The target is Thioredoxin-2.

Target sequence: MTLARDADGPQLSRDEVDRLEGPVLLEFGASWCGHCQSLAPGLARLVDEHTEVRFIWVEDGPGRPLGRSFRVKLWPTLVFLKGGKVVEQLARPSLEQARRGFEALGEA

Starting nanobody, numbered sequentially: QLQLVESGGGLVQAGGSMRLSCAASRNILNDEMGWHRQAPGKQRELVAKIYSILIDYADSVKGRFTISRDNTKNTVYLQMNSLKVEDTAVYYCAALTPYGEDPYWGQGTQVTVSS

In silico complex, binder last:
Amino acid sequence: MTLARDADGPQLSRDEVDRLEGPVLLEFGASWCGHCQSLAPGLARLVDEHTEVRFIWVEDGPGRPLGRSFRVKLWPTLVFLKGGKVVEQLARPSLEQARRGFEALGEA
Amino acid sequence: QLQLVESGGGLVQAGGSMRLSCAASRNILNDEMGWHRQAPGKQRELVAKIYSILIDYADSVKGRFTISRDNTKNTVYLQMNSLKVEDTAVYYCAALTPYGEDPYWGQGTQVTVSS
């Protein structure tokens, strides 16, 4: 057991996600994914600017039910939730689209 | 930059309880937080970690130690119950940022369990 992103570690279930209170951002992806790596620096800044939003990285892949439950097909996919309800879901967003997802959370 | 400061360590008799605190210099809502310990002559080991609602413990402390956090105080806690002499160690708080590769470390706090 180490402090590190663990691709094989436990993940939240869909029921657990649905019970999270307040604004949440899930990012579905893989550490080797180029699109995920390209978005990461800008998304990290947005996450730091919105300290009220709970950010959760979700390692996705075959046999991973959480991504299937949101019908994730492309990486990265951002899912913005408030009170367990999806406010916005964005596949391979630009940084500006991601910013607008954060804005949508503030308005919901 | 993230700074972590541990407190709450000291001397306690076996069977006793102690709570450690780790104060962070900023919001830690999105960080993976952990408590490590290093006993004399041993390698540092992770004993508890918390990320979002996910909590995990080393087998040696399950049922005795509880990690928690108070995001309004930017503080992580380690409640240690039923302490044993083998729990004697310097305890370190660590944080891994969402995209970081290496943890930030506190300076450590000594816990000594006497028989």

Every structure and binding effect described here comes from computation, and none has been measured.

Q: The binder's Y99, in CDR3, hydrogen bonds to the target's E27 and rests against its A40, A44 and F55. Is the binder weaker or stronger with Y99M?

A: Weaker, by prediction, and the mutant has no reliable pose on the target. Methionine keeps some hydrophobic bulk but lacks both the ring and the hydroxyl, so it probably cannot combine the packing with a bond to E27.

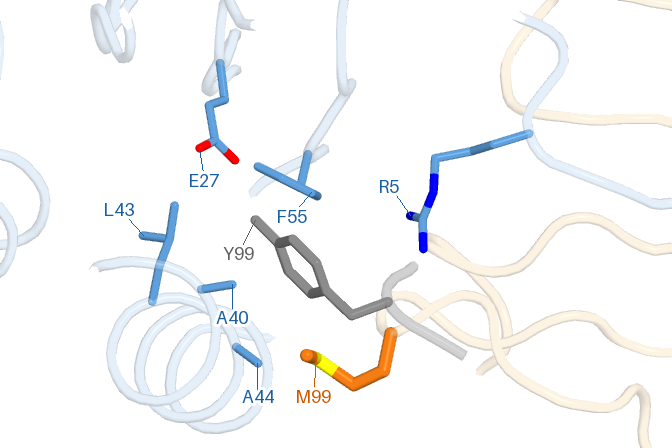
Y99M laid onto the parent's pose, with the old side chain in gray, the new one in orange and target residues R5, E27, A40, L43, A44 and F55 in blue. In every panel, a dashed line is a polar contact in that particular model; only those that persist from model to model count as bonds in the text.

Q: Next door in CDR3, G100 makes no lasting contact with the target. Would G100V hurt how this binder sticks?

A: Yes, it's predicted to hurt, and the binding mode becomes uncertain. No lost contact explains this. Glycine allows backbone angles that valine strongly resists, so the loop may need that freedom to take its shape.

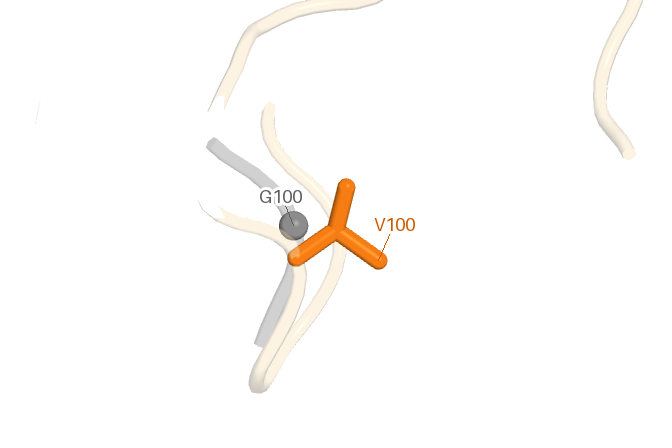
G100V, with no target residue close enough to be drawn.

Q: In CDR2, the binder's L54 lies against Q11 and L12 in a target loop. Does L54Y weaken or strengthen binding?

A: It weakens predicted binding, and the mutant cannot be placed with confidence. A broad, rigid aromatic ring may fit poorly in the space that leucine occupies.

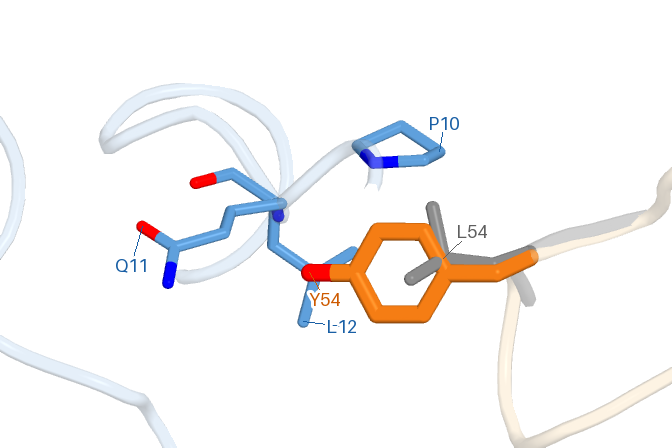
L54Y laid onto the parent's pose, beside target residues P10, Q11 and L12.

Q: The binder's T97 sits in CDR3 without consistently touching the target. Weaker or stronger: the binder with T97D?

A: Weaker in the prediction, with no convincing bound arrangement. The contacts offer no explanation, though a negative charge here could change how CDR3 holds its neighboring residues toward the target.

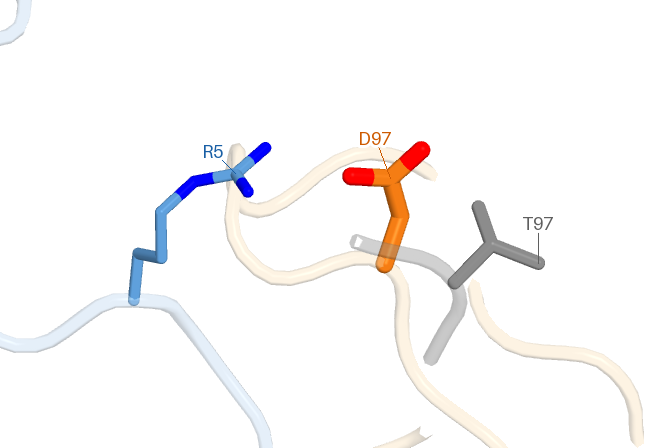
T97D laid onto the parent's pose, near the target's R5.

Q: Y99Q puts a polar amide in place of the binder tyrosine that bonds to the target's E27 and meets A40, A44 and F55. Would that hurt binding?

A: Yes, it is expected to, and no dependable pose emerges. Glutamine can donate a hydrogen bond, but that ability alone seems insufficient. The reach and flat surface of the ring probably matter too.

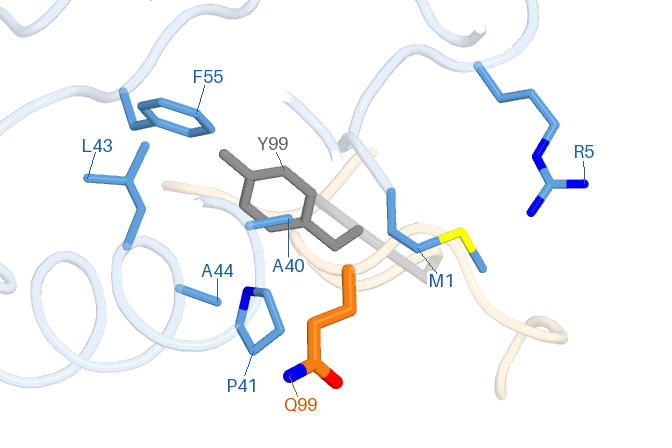
Y99Q among target residues including R5, A40, L43, A44 and F55.

Q: L54D places an acid where the binder's leucine contacts the target's Q11 and L12. Does it weaken or strengthen binding?

A: It weakens binding as modelled, leaving the pose unresolved. Aspartate is shorter than leucine and costly to pull out of water, which likely makes it a poor partner for the target's nonpolar L12.

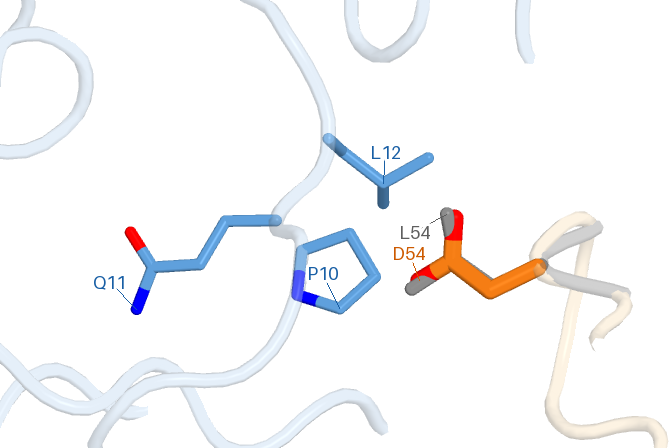
L54D laid onto the parent's pose, with target residues P10, Q11 and L12.

Q: The binder's Y51, in CDR2, hydrogen bonds to the backbone of W57 on a target strand. Is the binder weaker or stronger with Y51I?

A: Predicted to be weaker, with no trustworthy placement on the target. Isoleucine is shorter, branches close to the backbone and has no polar group, so it may fail to preserve the link to that strand.

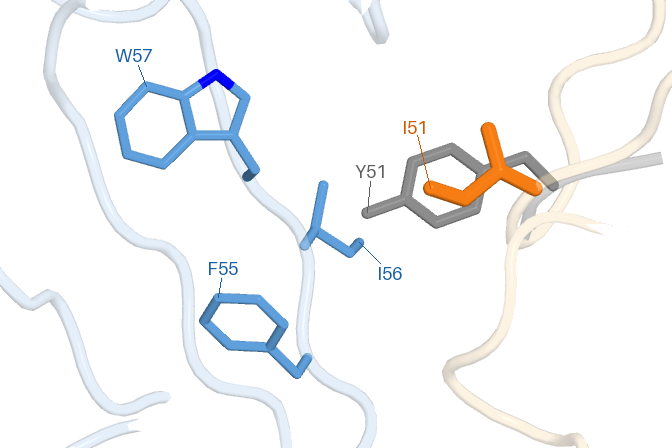
Y51I alongside target residues F55, I56 and W57.

Q: Y99V puts a small, branched side chain where the binder's tyrosine reaches the target's E27, A40, A44 and F55. Would it hurt the binder's grip?

A: Yes, the prediction is worse, and the pose is again in doubt. Valine is probably too short to span this patch, and its side chain cannot bond to E27. Together with methionine and glutamine, it suggests that neither hydrophobicity nor polarity alone replaces tyrosine.

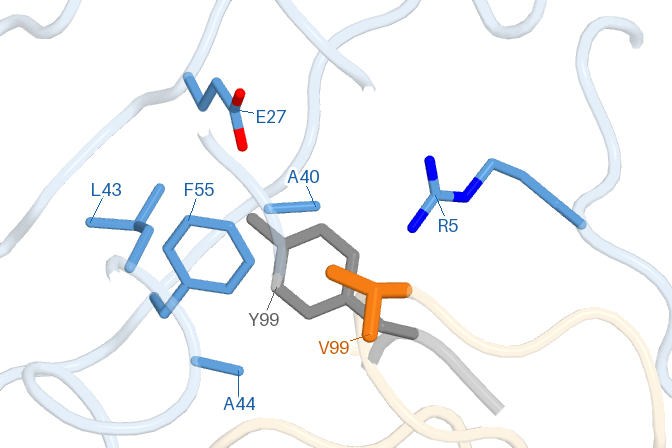
Y99V with target residues R5, E27, A40, L43, A44 and F55.

Q: In CDR1, the binder's N30 hydrogen bonds to the backbone of the target's V53 and F55, and also leans on F55. Does N30D weaken or strengthen binding?

A: It weakens computed binding, and no clear pose is found. Aspartate has nearly the same shape as asparagine, but trades a hydrogen bond donor for a negative charge. That may sit badly against the target's backbone and the nonpolar F55.

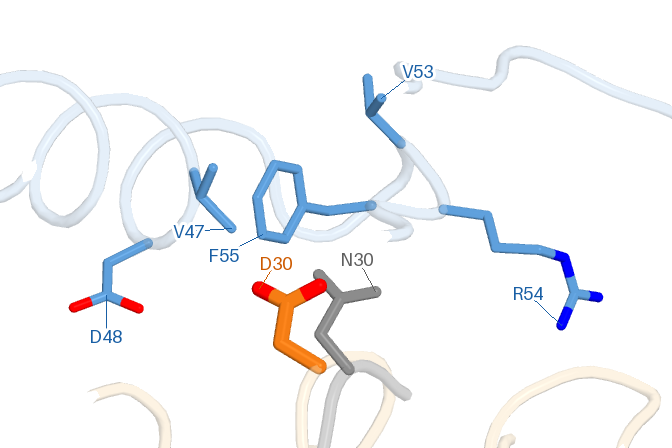
N30D laid onto the parent's pose, near target residues V47, D48, V53, R54 and F55.

Q: L54M swaps the binder leucine that touches the target's Q11 and L12 for an unbranched side chain. Weaker or stronger?

A: Stronger, by prediction, so L54M enters the parent sequence. M54 keeps both contacts and adds the target's P10, while the binder's neighboring I53 now reaches the target's L20. A long, flexible, nonpolar chain can plausibly follow this loop without the bulk of tyrosine or the charge of aspartate.

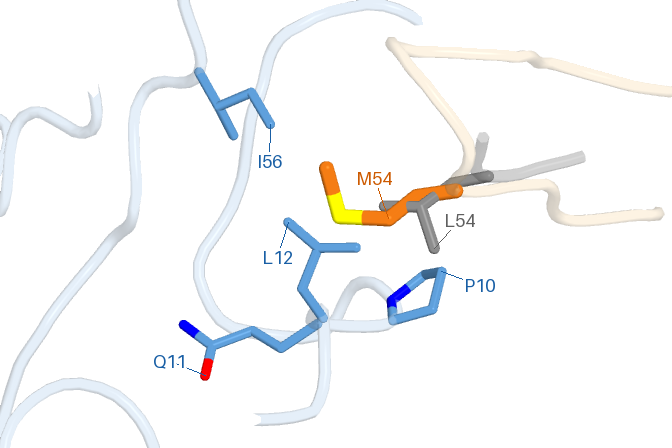
L54M with target residues P10, Q11, L12 and I56.

Q: The binder's L29, in CDR1, sits against the target's R54. With L54M in place, would L29Q hurt how the binder sticks?

A: No, it's actually predicted to help, and it is carried forward. Q29 contacts the target's T51 and hydrogen bonds to its backbone, which a leucine side chain cannot do.

Other contacts shift too. The binder's Y99 gains packing against the target's E27 and W57, and the binder's framework R69 is no longer close to the similarly charged target R54. Meanwhile, the binder's N30 loses its bonds to the target backbone at V53 and F55. The new bond, added packing and reduced repulsion may together outweigh that loss.

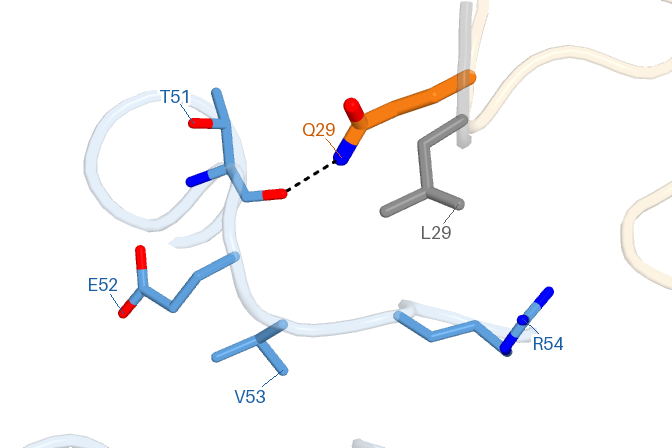
L29Q beside target residues T51, E52, V53 and R54.

Q: In this parent sequence, N30 still rests against the target's F55. Does N30I weaken or strengthen binding?

A: It weakens predicted binding sharply, and the mutant has no credible pose. A hydrophobic residue might seem a natural partner for phenylalanine, but the branched isoleucine may crowd the site or distort CDR1. Taken with N30D, this hints that the position suits a compact side chain that is polar but neutral.

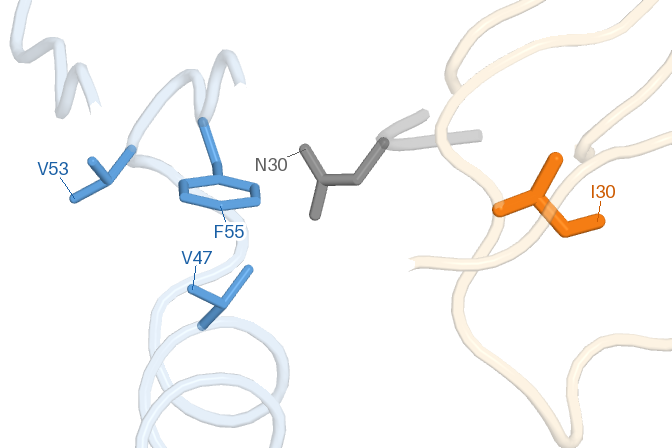
N30I laid onto the parent's pose, with target residues V47, V53 and F55.

Q: T97H brings an imidazole ring to the CDR3 position where threonine has no persistent target contact. Is the binder weaker or stronger with it?

A: Much stronger in the prediction, and T97H joins L29Q and L54M in the parent sequence. H97 has no persistent target contact either, but the adjacent P98 shifts its packing from the target's F55 to W57. The contacts do not readily explain so large a gain. Histidine may favor a useful loop shape that threonine and aspartate do not.

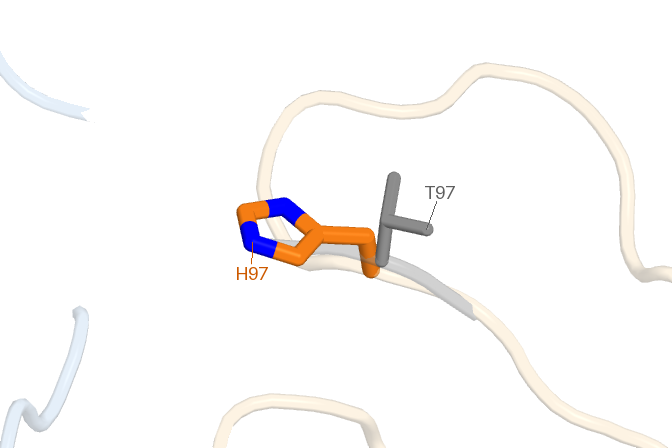
T97H, with no target residue near enough to appear.

Q: The binder's L96, also in CDR3, nestles against L3 and A4 near the start of the target chain. Would L96W hurt binding?

A: Yes, it's predicted to hurt, so leucine stays. Despite its larger surface, W96 keeps no regular contact with the target. The rigid double ring is probably too big to settle where leucine does.

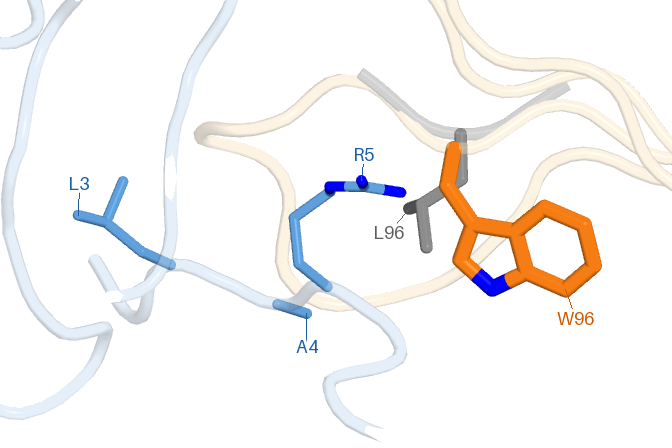
L96W near target residues L3, A4 and R5.

Q: The binder's Y57, in CDR2, has no stable partner on the target. Does Y57E weaken or strengthen binding?

A: Neither; predicted binding is about the same, and the parent sequence keeps tyrosine. E57 does not engage the target either, which probably explains why such a big change in chemistry matters so little.

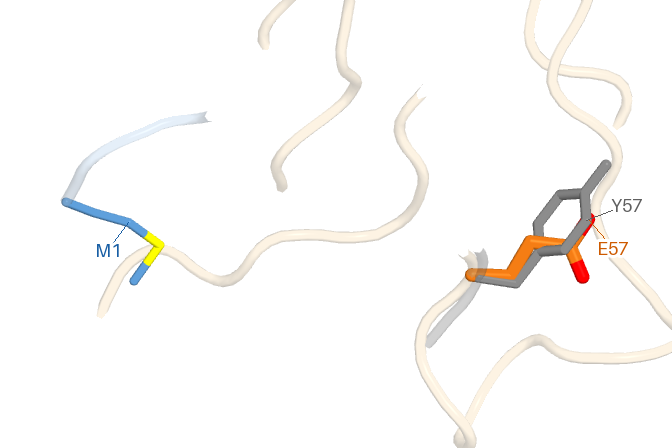
Y57E with the target's M1.

Q: In CDR3, the binder's P98 hydrogen bonds through its backbone to the target's R5 and lies against the target's W57. Weaker or stronger: the binder with P98V?

A: Weaker, as computed, so proline remains. V98 still touches W57, but the bond to R5 is gone. The target's F55 also gains contact with the binder's Y99 and loses it with N30. Proline's ring restricts the backbone, and may hold it in the orientation that the R5 bond needs.

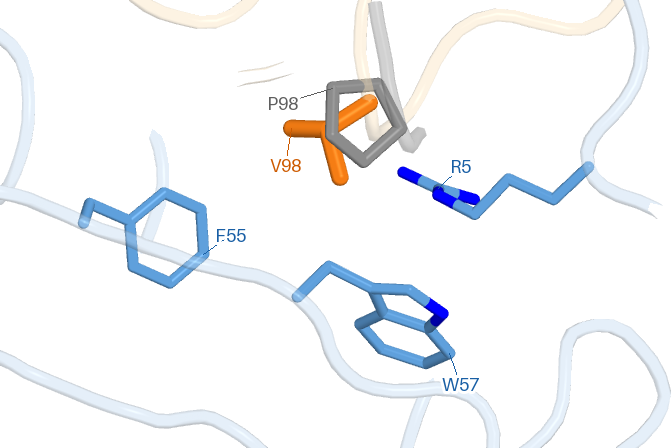
P98V with target residues R5, F55 and W57.

Q: The binder's G34, in CDR1, only grazes the target's L3. Would G34L hurt how the binder sticks?

A: No, it is predicted to have no real effect, and it is not carried forward. L34 does make fuller contact with L3. The binder already surrounds that target leucine with other side chains, so more packing may add little.

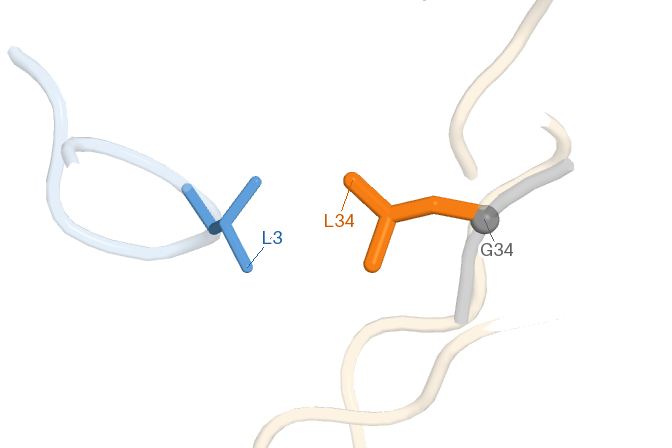
G34L beside the target's L3.

The best design of the series combines L29Q, L54M and T97H. It is predicted to bind far better than the starting nanobody, and its interface is modelled with confidence.

Final sequence: QLQLVESGGGLVQAGGSMRLSCAASRNIQNDEMGWHRQAPGKQRELVAKIYSIMIDYADSVKGRFTISRDNTKNTVYLQMNSLKVEDTAVYYCAALHPYGEDPYWGQGTQVTVSS

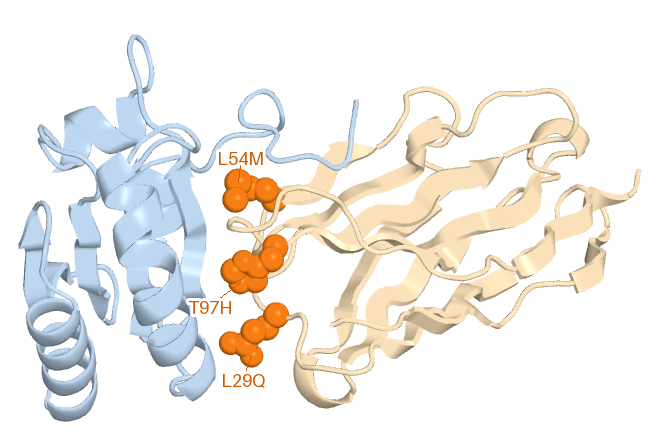
The whole final complex, with the target in pale blue, the binder in pale orange and the side chains changed by L29Q, L54M and T97H as orange spheres.

So what does Thioredoxin-2 want from a binder? In CDR3, the predictions favor tyrosine at 99, bonding to the target's E27 and packing against A40, A44 and W57. They favor proline at 98 for the target's R5 and W57, and a moderately sized leucine at 96 for its L3 and A4. Histidine at 97 and glycine at 100 appear to matter indirectly, perhaps by shaping the loop.

In CDR2, they favor a flexible, nonpolar methionine at 54 along the target's P10, Q11 and L12, and tyrosine at 51 bonded to the backbone of its W57. Between them, the binder's I53 meets the target's L12, E16 and L20. In CDR1, neutral amides are preferred: glutamine at 29 for the target's T51 backbone, and asparagine at 30 against its F55.

The predictions argue against aspartate at binder positions 30, 54 and 97, big aromatic rings at 54 and 96, valine at 98 and 100, and any of the tested replacements for Y99. Isoleucine is disfavored at 51 and especially at 30. Positions 34 and 57 tolerate the mutations tried, with no expected gain in binding.